Biochemist: Which surface does our nanobody cover on this target, an HPr family phosphocarrier protein from Eubacteriales? Both chains are numbered sequentially, without an antibody numbering scheme.

Target: MKEYTYQVKNELGMHARPAGMFVKLAKQSQSVIEIQKGDKKVNVSRLLAVMGMGIRQGDTITLTVDGPDEEQVFPEVQKVCDEIL

Starting nanobody: QVQLVETGGGLVQTGGSLRLSCKASGRTSFIFSYGWFRQAPGKERDFVAKIAVILDSTTYADSVKGRFTISRDNASNMVYLLMNNLKPEDTAVYYCAAEDLLYGDDSDEDEYHYWGQGTQVTVSS

Predicted starting complex, target first:
Amino acid sequence: MKEYTYQVKNELGMHARPAGMFVKLAKQSQSVIEIQKGDKKVNVSRLLAVMGMGIRQGDTITLTVDGPDEEQVFPEVQKVCDEIL
Amino acid sequence: QVQLVETGGGLVQTGGSLRLSCKASGRTSFIFSYGWFRQAPGKERDFVAKIAVILDSTTYADSVKGRFTISRDNASNMVYLLMNNLKPEDTAVYYCAAEDLLYGDDSDEDEYHYWGQGTQVTVSS
């Protein structure tokens, strides 16, 4: 399992674009990708659930990647955070 | 912005081999798959092969399976199509294409957002 804690920089927060990018990563992956904010933890394959988390600029979130291809998937998850969020 | 440039096309005899190359440049870090397509005169563009960036997993059209091999070199941003046992029906303009994660949504449909100019492959009898 790989874990990445990130403070959201994007003024729009977790809007449809970054949420959709995580969905696409999950669909191409054999790993489970989850996002957590506080008590809420959601599988990123569920677009509306991700968008419903209320993730805003300045929020701290934790992404986890757990599966047989986690070593290949985890850097791609980090890129979405670093370059889009 | 991603740019794709194909090379390696040409004239080859039936039963021959060619290797096509596609150089990707620009903002390639969010490309999550590459594909090869072909279009014969007067026909629709047909899928040939694709390769996923994460696992290098490949998918082929039935008409080329066992004869064509897609591969990539991540360090050089190169995508290749090795074409063996070529047939006259393989004659077409071959296009490299890329799917960009930046256009992510919840759709399962493959969407190729960047395309090369194409390279001609002609297989003679």
């Amino acid at each position: 399992m790989k874990e990445y804690t990130y403070q959201v920089k994007n003024e729009l927060g977790m809007h449809a674009r970054p949420a959709g990018m995580f969905v696409k990563l999950a669909k191409q992956s054999q790993s489970v990708i989850e996002i957590q904010k506080g008590d809420k933890k959601v599988n990123v394959s569920r677009l509306l659930a991700v968008m419903g988390m209320g993730i805003r600029q300045g929020d701290t979130i934790t992404l986890t990647v757990d599966g047989p291809d986690e070593e290949q998937v985890f850097p791609e998850v980090q890129k979405v955070c670093d370059e889009i969020l | 912005q991603v740019q794709l440039v194909e090379t390696g096309g040409g004239l080859v005899q039936t039963g021959g081999s060619l290797r096509l190359s596609c150089k990707a440049s620009g903002r390639t870090s969010f490309i999550f798959s590459y594909g090869w397509f072909r279009q014969a005169p007067g026909k629709e563009r047909d899928f040939v092969a694709k390769i996923a960036v994460i696992l290098d997993s490949t998918t082929y059209a039935d008409s080329v399976k066992g004869r064509f091999t897609i591969s990539r070199d991540n360090a050089s941003n190169m995508v290749y199509l090795l074409m063996n046992n070529l047939k006259p029906e393989d004659t077409a303009v071959y296009y490299c294409a890329a799917e960009d994660l930046l256009y992510g949504d919840d759709s399962d449909e493959d969407e190729y957002h960047y395309w090369g100019q194409g390279t001609q492959v002609t297989v003679s009898s």

Structural biologist: The surface of interest is mostly helical, spanning parts of target residues 17 to 28 and 72 to 84, plus L47 and the loop residue D69. The starting nanobody has no reliable pose. All structures here are computed, and each effect reflects a model's assessment of the interface rather than a measurement.

Biochemist: The first candidate is S29->L/L101->R, in the binder's CDR1 and CDR3. How does it fare?

Structural biologist: The predicted effect is negative. Neither version has a dependable pose, so contacts cannot explain it. The start remains the running best.

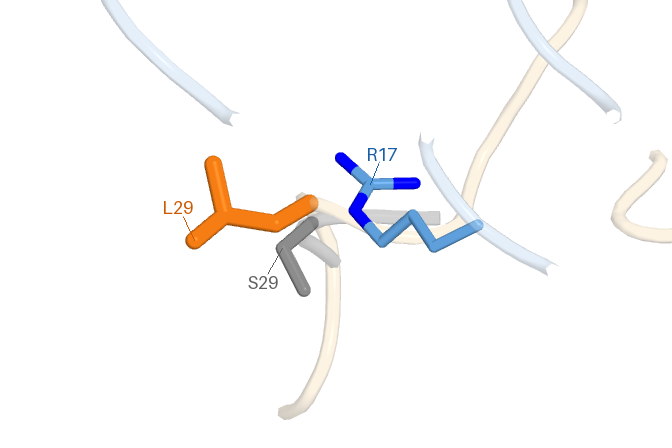
S29->L near target R17, with the old binder laid onto the new pose; old side chains are gray, new ones orange and target residues blue. Only one of the repeated predictions is pictured each time, with dashes for its possible hydrogen bonds; the discussion ignores those that don't recur across predictions.

Biochemist: What about F30->N/L55->H, in CDR1 and CDR2?

Structural biologist: It comes out neutral in the prediction. Two greasy side chains become more polar, the placement stays uncertain, and neither mutation is kept.

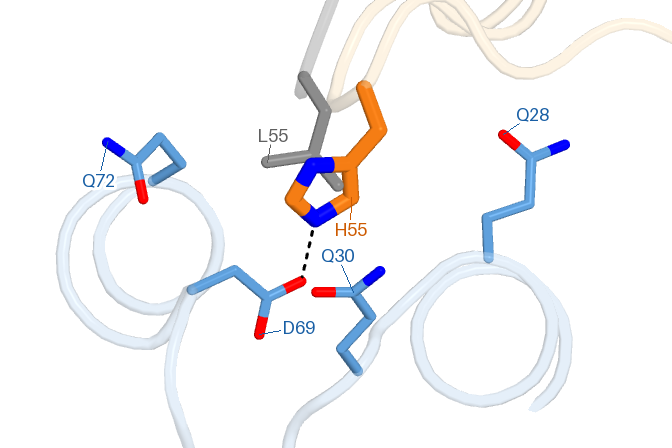
L55->H with target Q28, Q30, D69 and Q72.

Biochemist: And F32->T/L102->W, in CDR1 and CDR3?

Structural biologist: That has a negative predicted effect. One aromatic ring goes and another arrives, but without a settled pose I cannot say which matters.

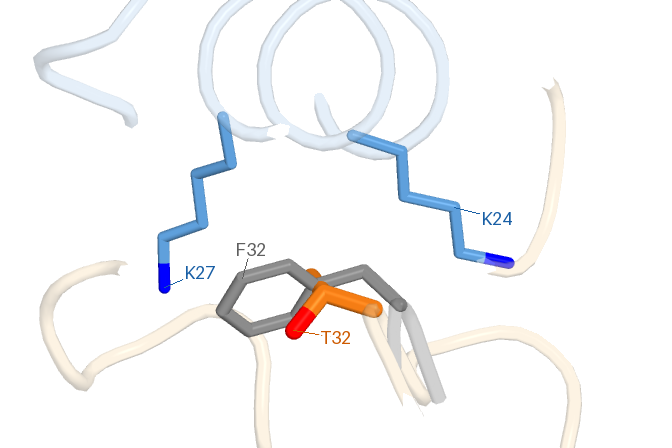
F32->T near target K24 and K27, with the old binder laid onto the new pose.

Biochemist: What does S33->Q/Y34->F do in CDR1?

Structural biologist: The predicted effect is positive, and this becomes the running best. There is now a pose to read, though binder Q33 only grazes target Q28 and F34 makes no lasting contact with the target. The pair may help indirectly, perhaps by shaping the loop.

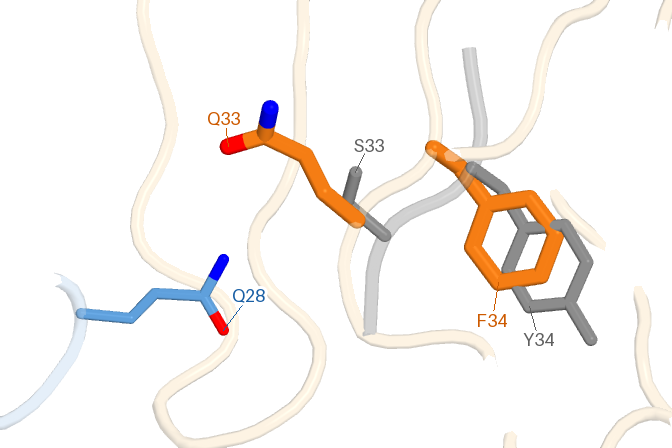
S33->Q/Y34->F with target Q28.

Biochemist: On that background, how does I54->V/L101->F do, in CDR2 and CDR3?

Structural biologist: Its predicted effect is strongly negative. In the running best, binder I54 rests against target Q72 and V73, while binder L101 nestles against target M21, K24 and L25. The candidate has no reliable pose. Both replacements are hydrophobic, so shape may matter at one or both sites.

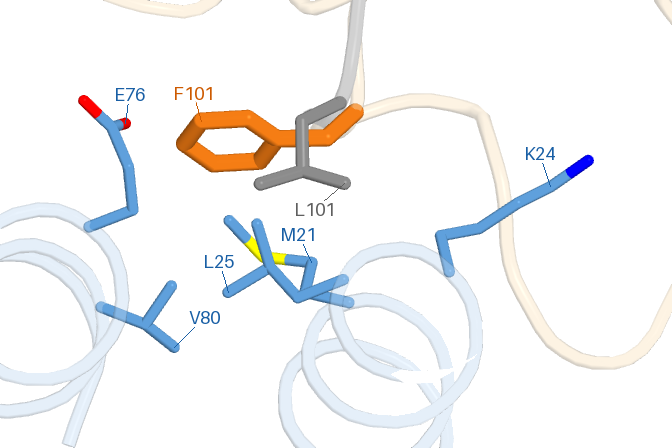
L101->F laid onto the earlier pose, with target M21, K24, L25, E76 and V80.

Biochemist: Does D106->Y/D108->S, removing two CDR3 charges, change anything?

Structural biologist: The predicted effect is neutral, so the running best stands. Binder D106 has a backbone hydrogen bond to target K27 and leans on target L47; tyrosine keeps only the L47 contact. Binder D108 forms a salt bridge with K27, which serine merely brushes. Those polar links seem dispensable, unless the tyrosine compensates.

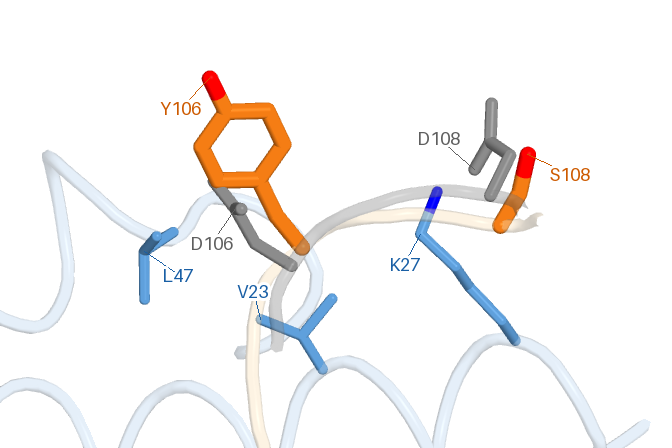
D106->Y/D108->S with target V23, K27 and L47.

Biochemist: How about F32->T/I54->N?

Structural biologist: The prediction shows a large negative effect. Binder F32 lies against target K24 and Q28, with a backbone hydrogen bond to Q28, and binder I54 covers target Q72 and V73. With these polar replacements the pose becomes uncertain, plausibly because too little nonpolar surface remains.

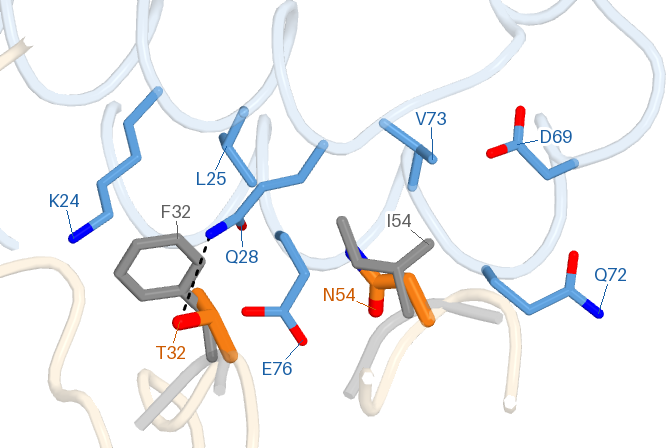
F32->T/I54->N with target K24, L25, Q28, D69, Q72, V73 and E76.

Biochemist: What happens with F30->L/D105->G, in CDR1 and CDR3?

Structural biologist: The predicted effect is negative, and no dependable pose remains. Binder F30 spans target M21, K79, V80 and E83, whereas binder D105 only skims target G20 and K24. Leucine may cover that broad patch less well than a ring, but glycine could also loosen CDR3.

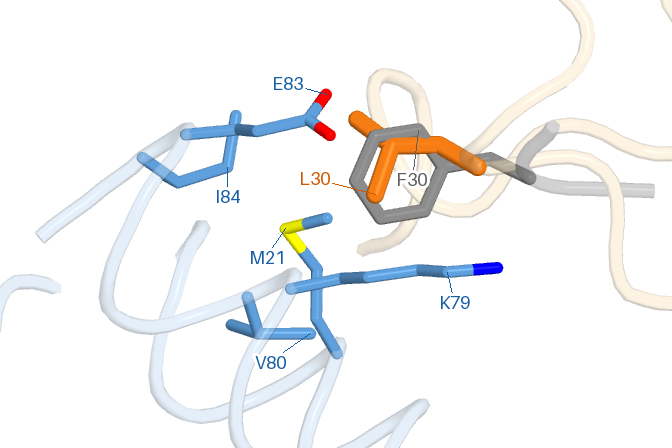
F30->L with target M21, K79, V80, E83 and I84.

Biochemist: And the neighbouring pair L101->T/L102->N?

Structural biologist: Strongly negative, by the prediction. Binder L101 sits on target M21, K24 and L25, and binder L102 on target M21 and I84. Polar side chains probably suit this greasy patch poorly, and the model no longer places the binder with confidence.

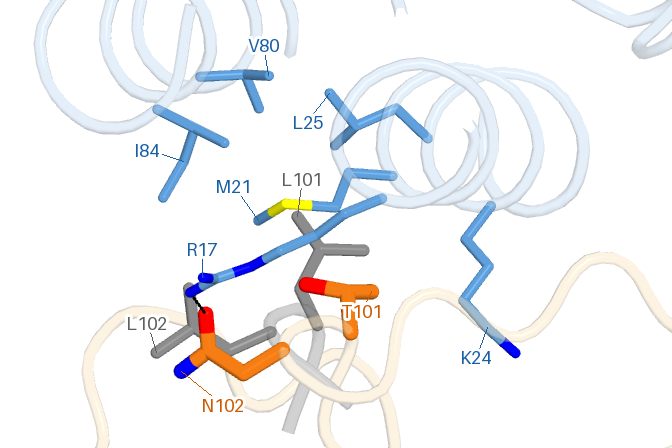
L101->T/L102->N with target R17, M21, K24, L25, V80 and I84.

Biochemist: Where does Q33->D/V53->I, in CDR1 and CDR2, leave us?

Structural biologist: With a negative predicted effect and an uncertain pose. Binder Q33 and V53 each make only glancing contact with target Q28, so their contacts say little about why.

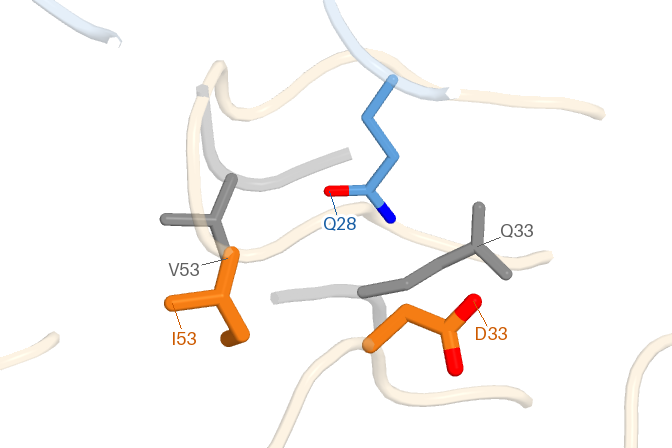
Q33->D/V53->I with target Q28.

Biochemist: What is the result for I54->R/S107->I, in CDR2 and CDR3?

Structural biologist: A large negative effect is predicted, with no settled pose. Arginine puts a long, charged chain where binder I54 meets target Q72 and V73. Binder S107 hydrogen-bonds to target K24 through the backbone, and a branched isoleucine might disturb that geometry. Either mutation could be responsible.

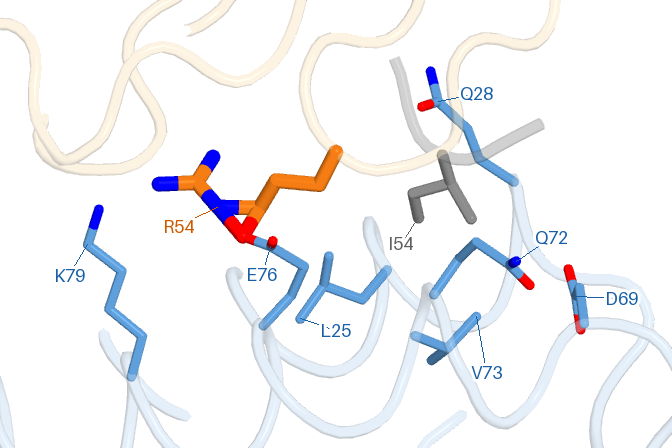
I54->R with target L25, Q28, D69, Q72, V73, E76 and K79.

Biochemist: How does V53->H/L101->M compare?

Structural biologist: The predicted effect is neutral, and neither is carried forward. Binder M101 reaches the same target M21, K24 and L25 as leucine, probably because it is flexible and similar in size. Binder position 53 trades a light touch on target Q28 for a hydrogen bond to target E76, while binder S107 loses its backbone bond to K24. Gain and loss may cancel.

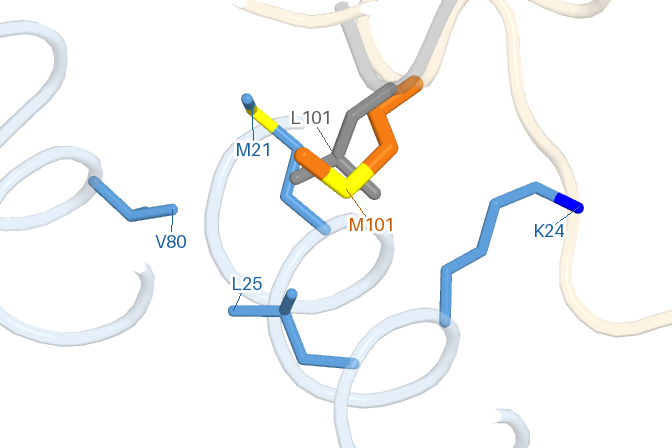
L101->M with target M21, K24, L25 and V80.

Biochemist: What about I54->F/L101->D?

Structural biologist: Here the predicted effect is strongly negative, and the pose is unreliable. Aspartate brings a charge to the nonpolar contact with target M21 and L25, which is likely costly even beside K24. Phenylalanine may also fit poorly where isoleucine meets target Q72 and V73.

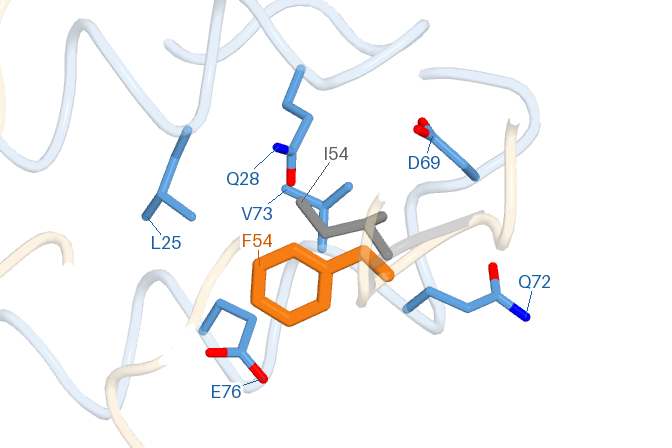
I54->F laid onto the earlier pose, with target L25, Q28, D69, Q72, V73 and E76.

Biochemist: And L55->T/D105->T, in CDR2 and CDR3?

Structural biologist: This pair has a positive predicted effect and becomes the running best. Binder L55 presses on target D69, which threonine only brushes. Binder position 105 goes from skimming target G20 and K24 to skimming K24 alone. Taking a greasy side chain away from a carboxylate may help, but the thinner contacts offer no firm explanation.

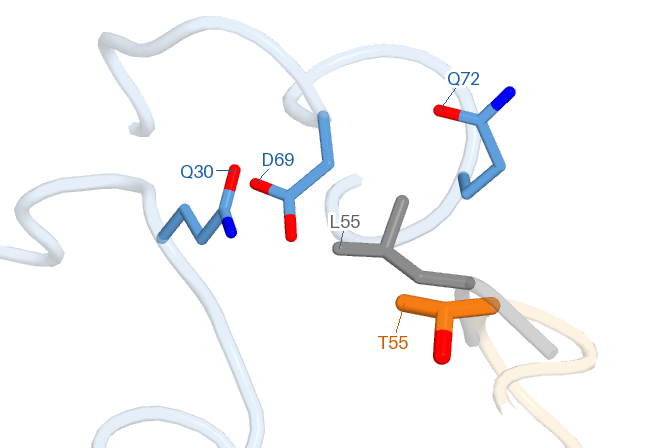
L55->T with target Q30, D69 and Q72.

Biochemist: What does I54->Y/L101->W do to that design?

Structural biologist: The effect is predicted to be strongly negative, leaving no trustworthy pose. In the running best, binder I54 contacts target Q72, V73 and E76, and binder L101 still meets target M21, K24 and L25. Large rings may be too bulky for one or both sites.

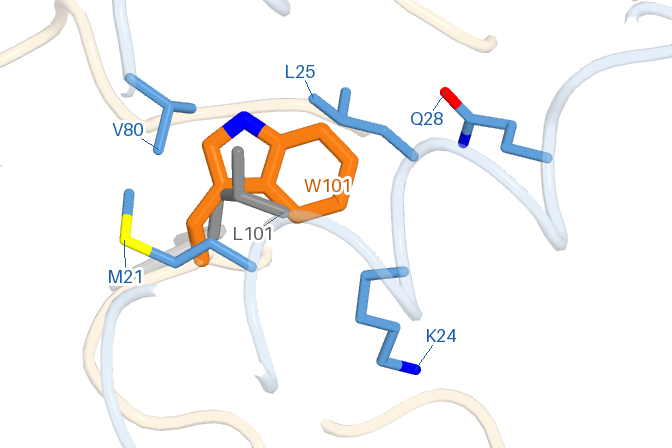
L101->W laid onto the earlier pose, with target M21, K24, L25, Q28 and V80.

Biochemist: How does A52->N/Y103->F fare, in CDR2 and CDR3?

Structural biologist: The predicted effect is strongly positive, and both mutations are kept. Binder A52 hardly reaches target Q28, whereas asparagine hydrogen-bonds to it, as two amides readily can. Binder position 103 grazes target R17 with either ring. The new bond is an appealing explanation, though no candidate separates the two mutations.

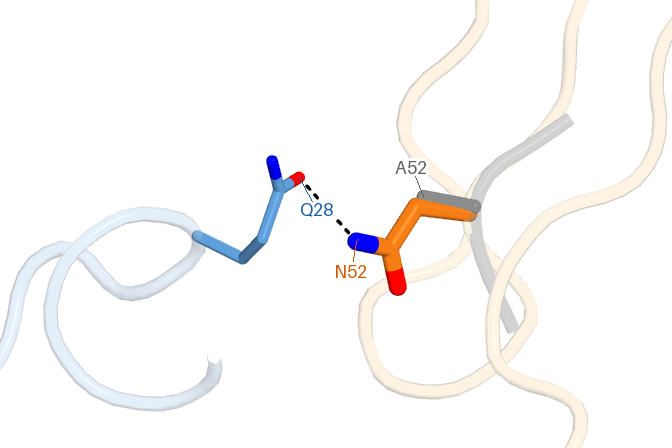
A52->N with target Q28.

Biochemist: Which design is best overall?

Structural biologist: That one, carrying S33->Q/Y34->F/A52->N/L55->T/Y103->F/D105->T. It is predicted to be far better than the start and has a confidently modelled interface, though real binding is unknown.

Its sequence: QVQLVETGGGLVQTGGSLRLSCKASGRTSFIFQFGWFRQAPGKERDFVAKINVITDSTTYADSVKGRFTISRDNASNMVYLLMNNLKPEDTAVYYCAAEDLLFGTDSDEDEYHYWGQGTQVTVSS

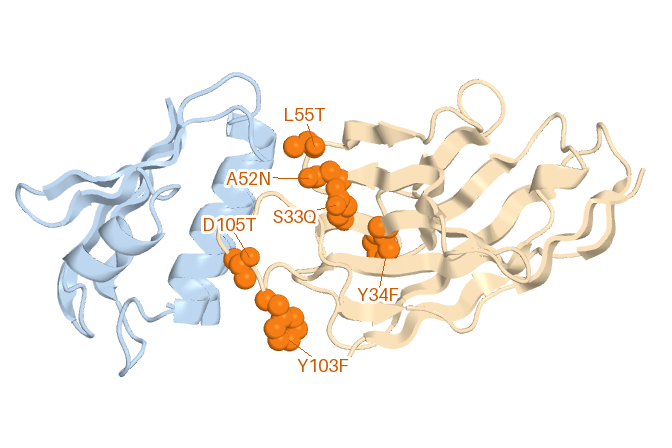
The whole final complex, with the target pale blue, the binder pale orange and side chains that differ from the start as orange spheres.

Biochemist: So what does this target want from a binder?

Structural biologist: The predictions favor well-fitted hydrophobic side chains around target M21. Binder F30 lays its ring across target M21, K79, V80, E83 and I84, L101 covers M21, K24 and L25, and L102 adds to the M21 contact. Methionine also appears acceptable at binder position 101. Nearby, binder F32 rests on target K24 and Q28, and binder I54 on target Q72 and E76.

Polar contacts complete the modelled interface. Binder N52 hydrogen-bonds to target Q28, binder E99 and D108 form salt bridges with target K24 and K27 respectively, and binder S29, D106 and S107 make backbone hydrogen bonds to target K79, K27 and K24. Of these, D106 and D108 look replaceable, and small polar threonines suit the lightly touching binder positions 55 and 105.

Every mutation comes with a partner, so individual effects are inferred. Still, the predictions argue against shrinking binder F30 or F32 in the posed design, making L102 polar, putting aromatic, charged or small polar residues at 101, and replacing I54, where even valine belongs to a candidate with a strongly negative effect.